The surface this nanobody covers on von Willebrand factor A domain-containing protein 5A, from a percomorph fish, is made of two helical stretches and a loop. It offers exposed leucines, flanked by glutamates and a lysine.

Target sequence: MGLYDDDPCSNVNGKSVKKKVKSVFNRIGSYLKGQSASPQSNKASSSRDADTEPKQPLRDPLLQLVSLQEASGRWVLDPALAAALGKTSEEVEKTKPALVNQEVWATILALIWLHGFKMDAKEEWELLAMKAVSWFRAQNAPCVAECVEAGNTLLGCAVQRDVLGL

Starting nanobody: DVQLVESGGGLVQAGGSLRLSCAASGFILSILQEYWGRQAPGKGREWVSDISGRNGEIYYASSVKGRFTISRDNAKNTLYLQMNNLKPEDTALYYCVKLVRLRGGELKLVWGQGTQVTVSS

Structure prediction before any mutation:
């Protein structure tokens, strides 16, 4: 019983999400690297220097994300996760649907990122994704379709909900 | 170079038991995650169980909970999976997987080659 009589997130429109993906990936001469591997900032800004140099060493983005997964299968919504996704904490928190638990949001984002950017390495993360989906299903979270749409928009992906197993 | 070697598989009758081992060799600065997975003939891979390097928490897939026990011997750098009350549907190639930090600080996912478990009725 409770708040599931109607989906409180039914205001999500899937149509607008489909159009956004194309314009980001066809532009700059870095298309061979911007799509295939890493969602870290696509800005070909300064190679080093100034006070904008990252405090954290650069790492394999897949292994960085995987290292943050808890044994339960979930991810925690924190600055390390945002960095692994190539985003700021502000961007990630601002985009979270209001009714959704932080760890559910974090875990959906990680799953979108894996499917959207690391299909070439699927064998390395597919078991961990299964663990995450198992944890996710136990949460009985609301607004899943909205989370997938918002997460795709945030990450520049177009991963279908059924591919995520959500 | 880090390597994982599984052992302890074999043929066993339904209701029987096996203990799998996963021995790690090579230098490992730290272990972040370690777990067992399996792949049955003609099916996709399945996560089975893991143990947290951080706090020792243990998780199991629902299909094996109550029958399988994961454990670790840190002195021998070996991960175990005790499998009791085995069923024919447990027939699979069992893998151990670890996310480790190497001497230079870089992360690596390491896979064992797997050990075959066959449960006959």
């Amino acid at each position: 019983m409770g708040l599931y009589d109607d989906d409180p997130c039914s205001n999500v429109n899937g149509k607008s999400v489909k159009k956004k993906v194309k314009s980001v990936f066809n532009r700059i001469g870095s298309y061979l690297k911007g799509q295939s591997a890493s969602p870290q900032s696509n800005k070909a800004s300064s190679s080093r220097d100034a006070d904008t140099e990252p405090k954290q060493p650069l790492r394999d983005p897949l292994l960085q994300l995987v290292s943050l997964q808890e044994a339960s299968g979930r991810w925690v919504l924190d600055p390390a996760l945002a960095a692994a996704l190539g985003k700021t904490s502000e961007e990630v928190e601002k985009t979270k649907p209001a009714l959704v638990n932080q760890e559910v949001w974090a875990t959906i984002l990680a799953l979108i990122w894996l499917h959207g950017f690391k299909m070439d390495a699927k064998e390395e993360w597919e078991l961990l994704a299964m663990k995450a989906v198992s944890w996710f299903r136990a949460q009985n979270a609301p607004c899943v379709a909205e989370c997938v749409e918002a997460g795709n928009t945030l990450l520049g992906c177009a991963v279908q909900r059924d591919v995520l197993g959500l | 170079d880090v390597q994982l070697v599984e052992s302890g598989g074999g043929l066993v009758q339904a209701g029987g038991s096996l203990r799998l081992s996963c021995a790690a060799s090579g230098f490992i600065l730290s272990i972040l995650q370690e777990y067992w997975g399996r792949q049955a003939p003609g099916k996709g891979r399945e996560w089975v169980s893991d143990i947290s390097g951080r706090n020792g928490e243990i998780y199991y897939a629902s299909s094996v909970k109550g029958r399988f026990t994961i454990s670790r011997d840190n002195a021998k750098n070996t991960l175990y999976l005790q499998m009791n009350n085995l069923k024919p549907e447990d027939t699979a190639l069992y893998y151990c997987v670890k996310l480790v930090r190497l001497r230079g600080g870089e992360l690596k996912l390491v896979w064992g080659q797997g050990t075959q478990v066959t449960v006959s009725s």

Residues are numbered sequentially along each chain, without an antibody numbering scheme. Every complex here is a computed model, and every binding outcome a prediction drawn from it. Each trial alters the template, meaning the best design so far, which is initially the starting nanobody.

Q: Ser52, in the binder's CDR2 loop, only grazes target Ala71. What does S52L do?

A: Predicted affinity falls sharply. Leu52 merely brushes target Gln69 and Ala71, and binder Gln33 loses its hydrogen bond to the target's Val66 backbone. The extra bulk seems to disturb a nearby contact for little return.

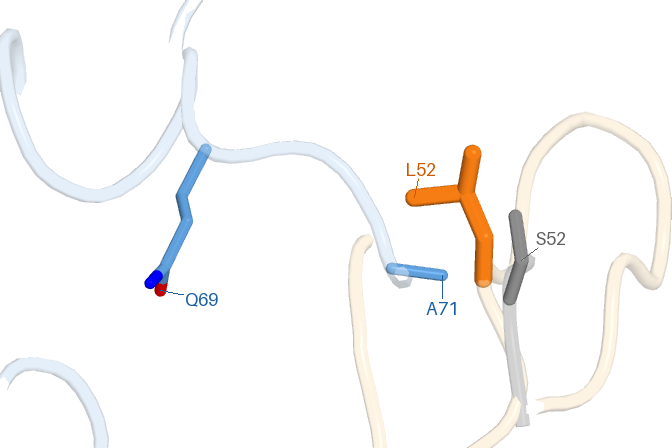
S52L beside Gln69 and Ala71, with the old side chain gray, the new one orange and target residues blue. The close-ups each come from a single predicted structure, whose polar contacts are dashed; the discussion ignores those that don't recur across predictions.

Q: Leu109 in CDR3 rests against target Glu124. How does L109D fare?

A: There is a large fall in predicted affinity. The variant cannot be placed reliably, so its contacts are unknown, but a negative charge beside a glutamate is plausibly repelled.

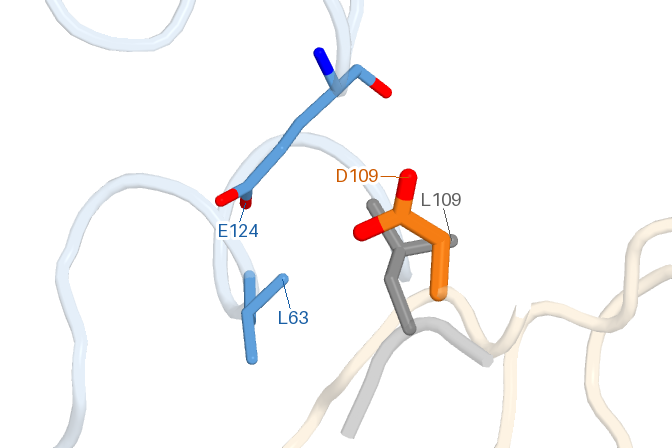
L109D laid onto the template's pose, with target Leu63 and Glu124.

Q: What if S52R replaces binder Ser52, and its faint contact with target Ala71, with a long, positive side chain?

A: Predicted affinity falls. Arg52 hydrogen-bonds to the target's Gln69 backbone and lies against Glu70 and Ala71, but comes close to positive Lys131. The binder shifts, its Leu32 leaving target Ser67 and its Trp111 leaving Glu123. Crowding and repulsion may outweigh the new contacts.

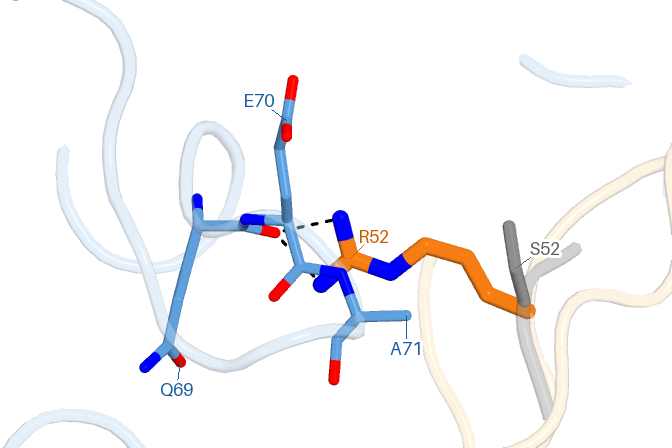
S52R with target Gln69, Glu70 and Ala71.

Q: Tyr35 in CDR1 covers target Leu127 and Leu128. What comes of enlarging its ring with Y35W?

A: The substitution lowers predicted affinity steeply. Trp35 retains only Leu128, and binder Gln33 loses its bond to the target's Val66 backbone. Tryptophan probably fits this hydrophobic patch less well than tyrosine does.

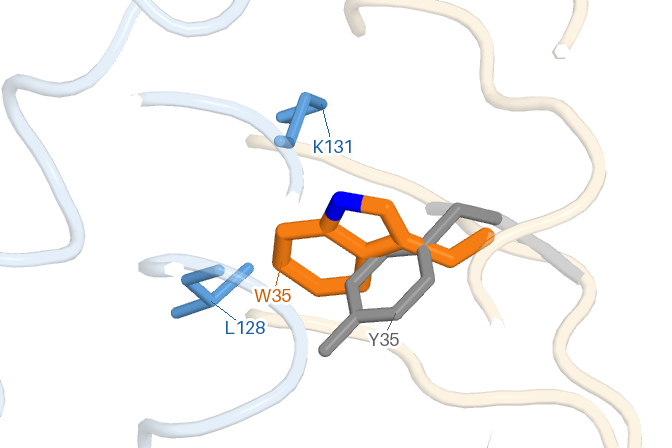
Y35W with target Leu128 and Lys131.

Q: Gln33 in CDR1 hydrogen-bonds to the target backbone at Val66 and Gln69. What happens with Q33R?

A: Predicted affinity falls a long way. Arg33 bonds to both the backbone and side chain of target Gln69, but gives up Val66 and approaches the like charge of Lys131. The binder moves, and its Leu32 leaves target Ser67. Arginine may be too long to reproduce glutamine's hydrogen-bond geometry.

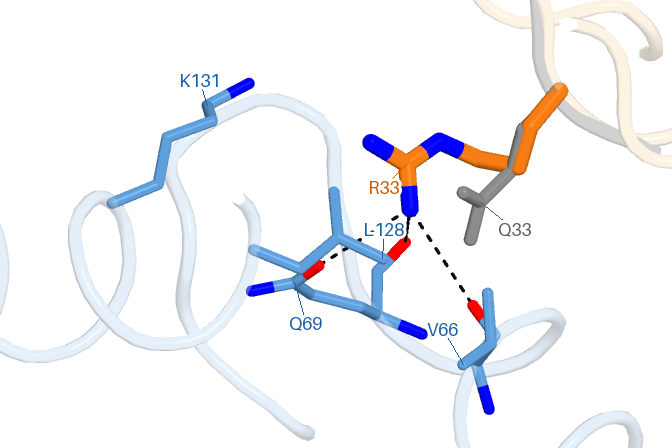
Q33R with target Val66, Gln69, Leu128 and Lys131.

Q: Arg54 in CDR2 has no lasting contact with the target. Does R54K matter?

A: Predicted affinity is essentially unchanged, and the template stays. Lys54 also finds no stable partner, which may explain the indifference, although binder Leu32 loses its contact with target Ser67.

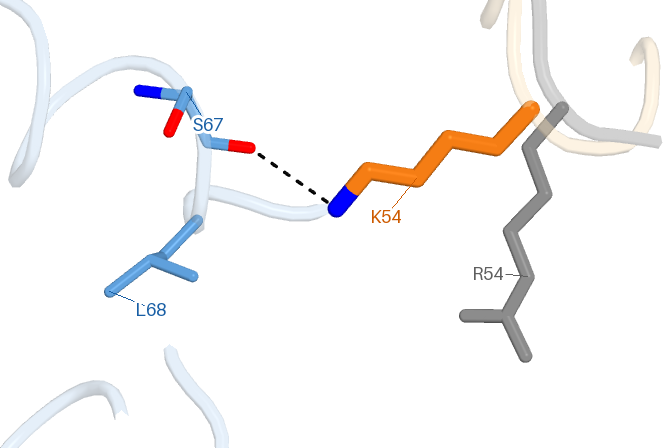
R54K with target Ser67 and Leu68.

Q: Asp50 in CDR2 lies against target Lys131 and forms a salt bridge with it. What is the effect of D50Y?

A: Predicted affinity rises, and D50Y enters the template. Tyr50 gives up the salt bridge but spans target Ala71, Leu128 and Lys131. Binder Trp47 gains target Met130 and binder Glu57 gains Ala71, while the binder's Leu32 loses target Ser67 and its Gln33 loses the Gln69 bond. Covering nonpolar surface, including lysine's hydrocarbon stem, appears to be worth more here than pairing charges.

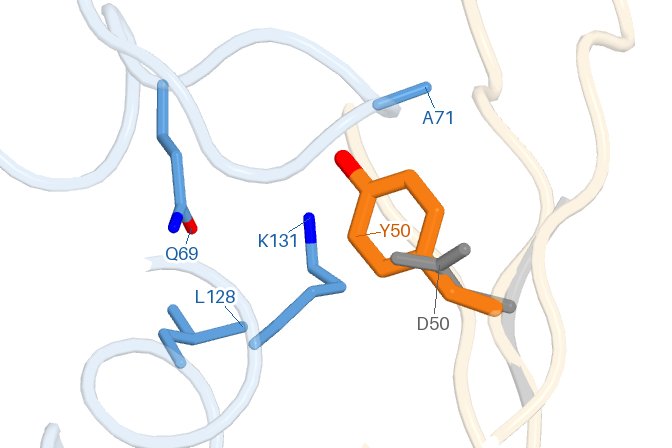
D50Y with target Gln69, Ala71, Leu128 and Lys131.

Q: Binder Tyr50 now touches target Ala71, Leu128 and Lys131. How does the smaller ring of Y50H compare?

A: It brings a steep fall in predicted affinity. His50 keeps Ala71 and Lys131, even hydrogen-bonding to the lysine, but misses Leu128. Among other rearrangements, binder Gln33 trades the target's Val66 backbone for those of Ser67 and Gln69. Histidine is probably too short and polar to cover the same patch.

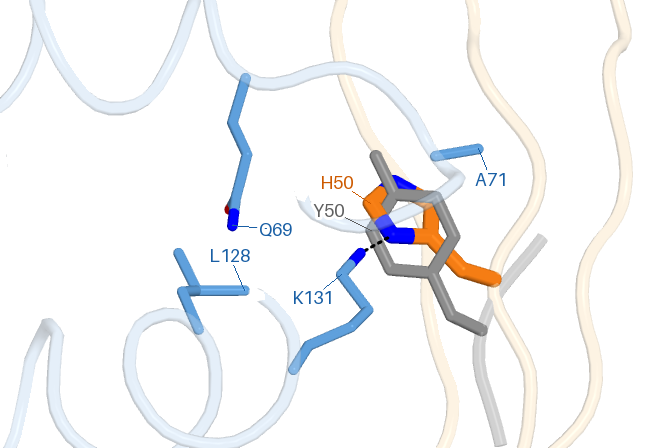
Y50H with target Gln69, Ala71, Leu128 and Lys131.

Q: Val110 in CDR3 makes no consistent target contact. What does V110F change?

A: Predicted affinity holds about level, so valine stays. Phe110 does not engage the target either, suggesting that its added surface goes unused. Elsewhere, binder Leu99 gains target Leu63, and binder Arg45 loses its hydrogen bond to the target's Glu123 backbone.

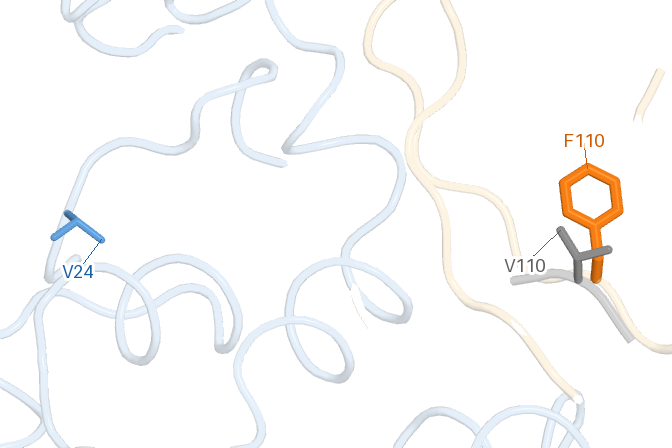
V110F with target Val24.

Q: With Tyr50 in place, binder Gln33 hydrogen-bonds only to the target's Val66 backbone. How does Q33R behave in this setting?

A: Once more, predicted affinity falls heavily. Arg33 bonds to the target's Gln69 backbone instead and leans on Gln69 and Glu70. The binder shifts, and its Glu57 leaves target Ala71. Both arginine trials lose the Val66 bond and move the binder, suggesting that glutamine helps to seat it.

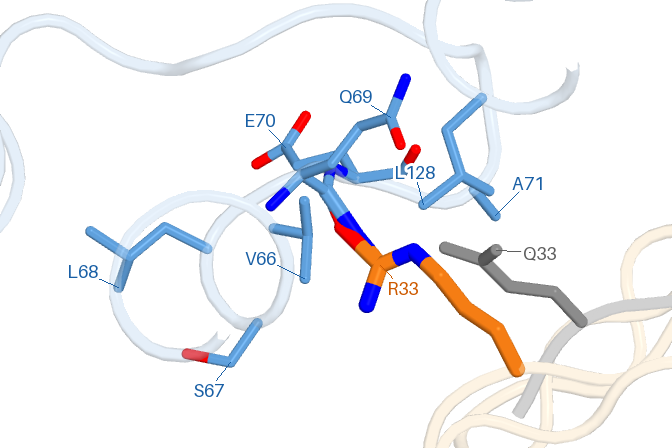
Q33R with the target stretch from Val66 to Ala71, and Leu128.

Q: What if Y50L puts an aliphatic side chain where binder Tyr50 meets target Ala71, Leu128 and Lys131?

A: Predicted affinity ends up far below the template's. Leu50 reaches Ala71 and Lys131 but not Leu128, and the binder repositions, regaining some starting contacts while losing others. Hydrophobicity alone seems insufficient, since leucine, like histidine, lacks tyrosine's reach.

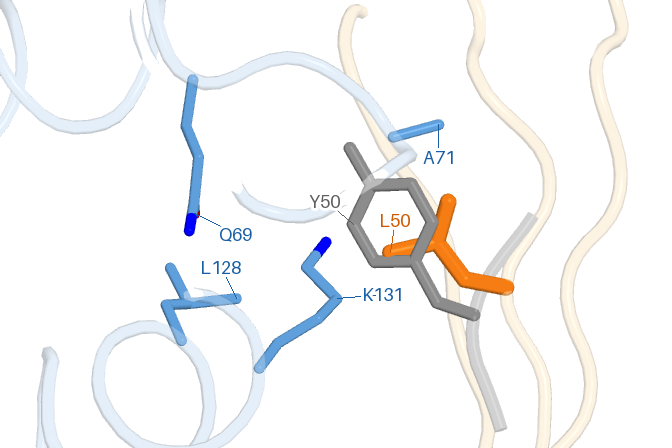
Y50L with target Gln69, Ala71, Leu128 and Lys131.

Q: Binder Ser52 still just skims target Ala71. What follows from S52T, which keeps the hydroxyl and adds a methyl group?

A: Predicted affinity falls sharply. Thr52 sits more fully against Ala71 and binder Leu109 gains target Leu63, so the contacts do not explain the loss. The binder does shift, and with leucine and arginine also disfavored, this position may have room only for a small residue.

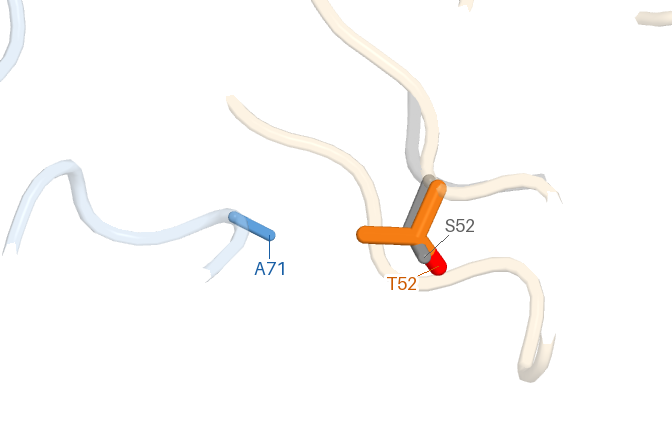
S52T with target Ala71.

Q: Tyr59 in CDR2 lies across target Ala71 and Ser72. Where does Y59I lead?

A: Predicted affinity rises, and Y59I joins D50Y in the template. Ile59 touches only Ser72, the binder resettles, and its Arg45 loses the hydrogen bond to the target's Glu123 backbone. These contacts offer no clear reason for the gain, though a smaller side chain might allow a more comfortable fit against the loop.

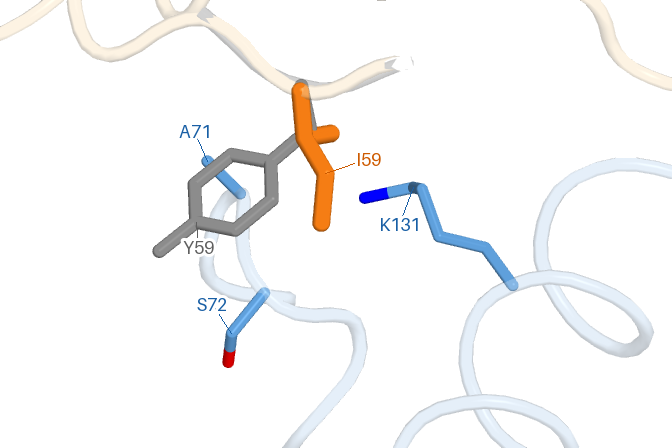
Y59I with target Ala71, Ser72 and Lys131.

Q: Glu57 in CDR2 presses against target Ala71. How does the nonpolar substitution E57L do?

A: A large fall in predicted affinity results. Leu57 hardly reaches Ala71, and the binder shifts, taking its Tyr50 off target Leu128. Binder Arg45 swaps packing against target Glu123 for a backbone hydrogen bond. Glutamate may help maintain the arrangement that lets Tyr50 cover its patch.

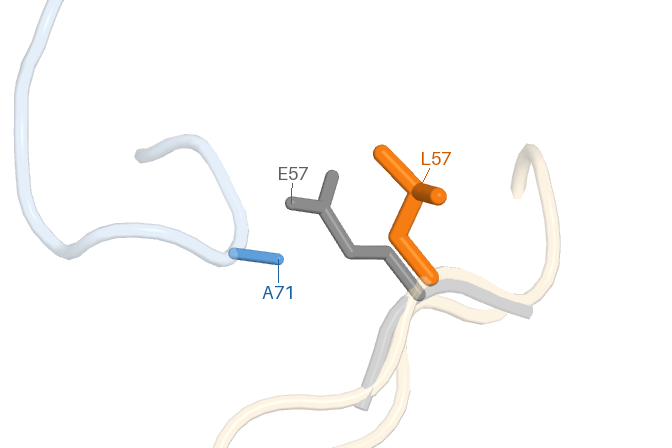
E57L with target Ala71.

Q: Leu32 in CDR1 now makes only glancing contact with target Ser67. What about L32I?

A: Predicted affinity stays much the same, and the template keeps leucine. Ile32 settles against Ser67 as the binder shifts, but this contact apparently counts for little.

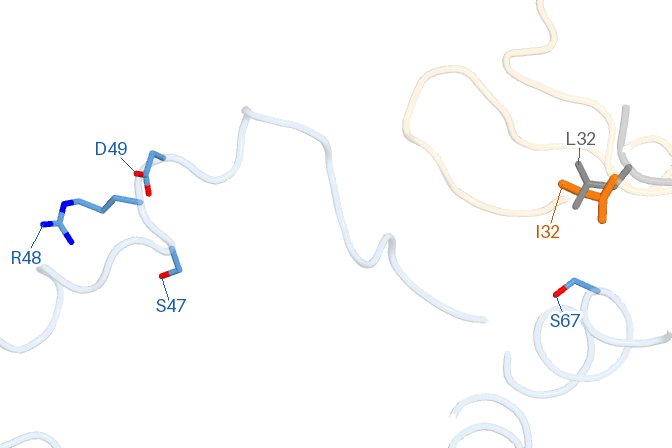
L32I with target Ser47, Arg48, Asp49 and Ser67.

The best design overall carries D50Y/Y59I, with a confidently modelled interface and predicted affinity far above that of the start.

Final nanobody: DVQLVESGGGLVQAGGSLRLSCAASGFILSILQEYWGRQAPGKGREWVSYISGRNGEIIYASSVKGRFTISRDNAKNTLYLQMNNLKPEDTALYYCVKLVRLRGGELKLVWGQGTQVTVSS

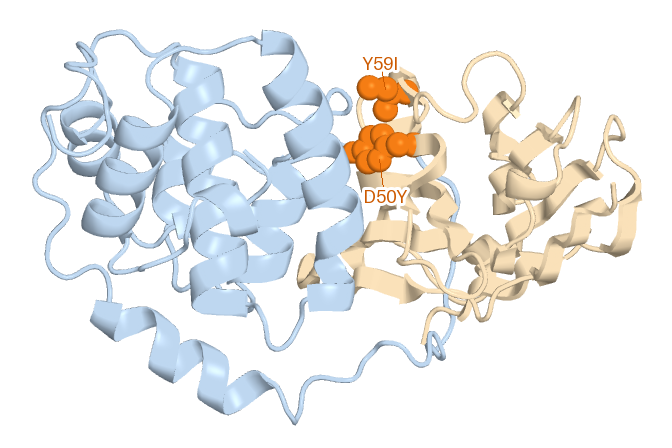
The final complex, with the target pale blue, the binder pale orange and the substituted Tyr50 and Ile59 side chains as orange spheres.

The predictions favor a binder that covers the target's Leu127, Leu128, Met130 and Lys131 with well-fitted aromatic rings, here Tyr35, Trp47, Tyr50 and Tyr95. They also favor nonpolar CDR3 side chains, with Leu99, Leu107 and Leu109 together covering target Leu63, Val66, Ser67 and Glu124, and framework Trp111 also meeting Glu124. Polar contacts complete the interface: binder Gln33 bonds to the target's Val66 backbone, and binder Arg45 forms salt bridges with target Glu123 and Glu126. Of these binder positions, only 33, 35, 50 and 109 are tested by substitution.

Facing the target's Ala71 and Ser72 loop, the predictions prefer a small serine at binder position 52, glutamate over leucine at 57, and isoleucine over tyrosine at 59. They disfavor extra bulk at 35 or 52, arginine at 33, an acid at 109, and side chains at 50 too short to reach target Leu128.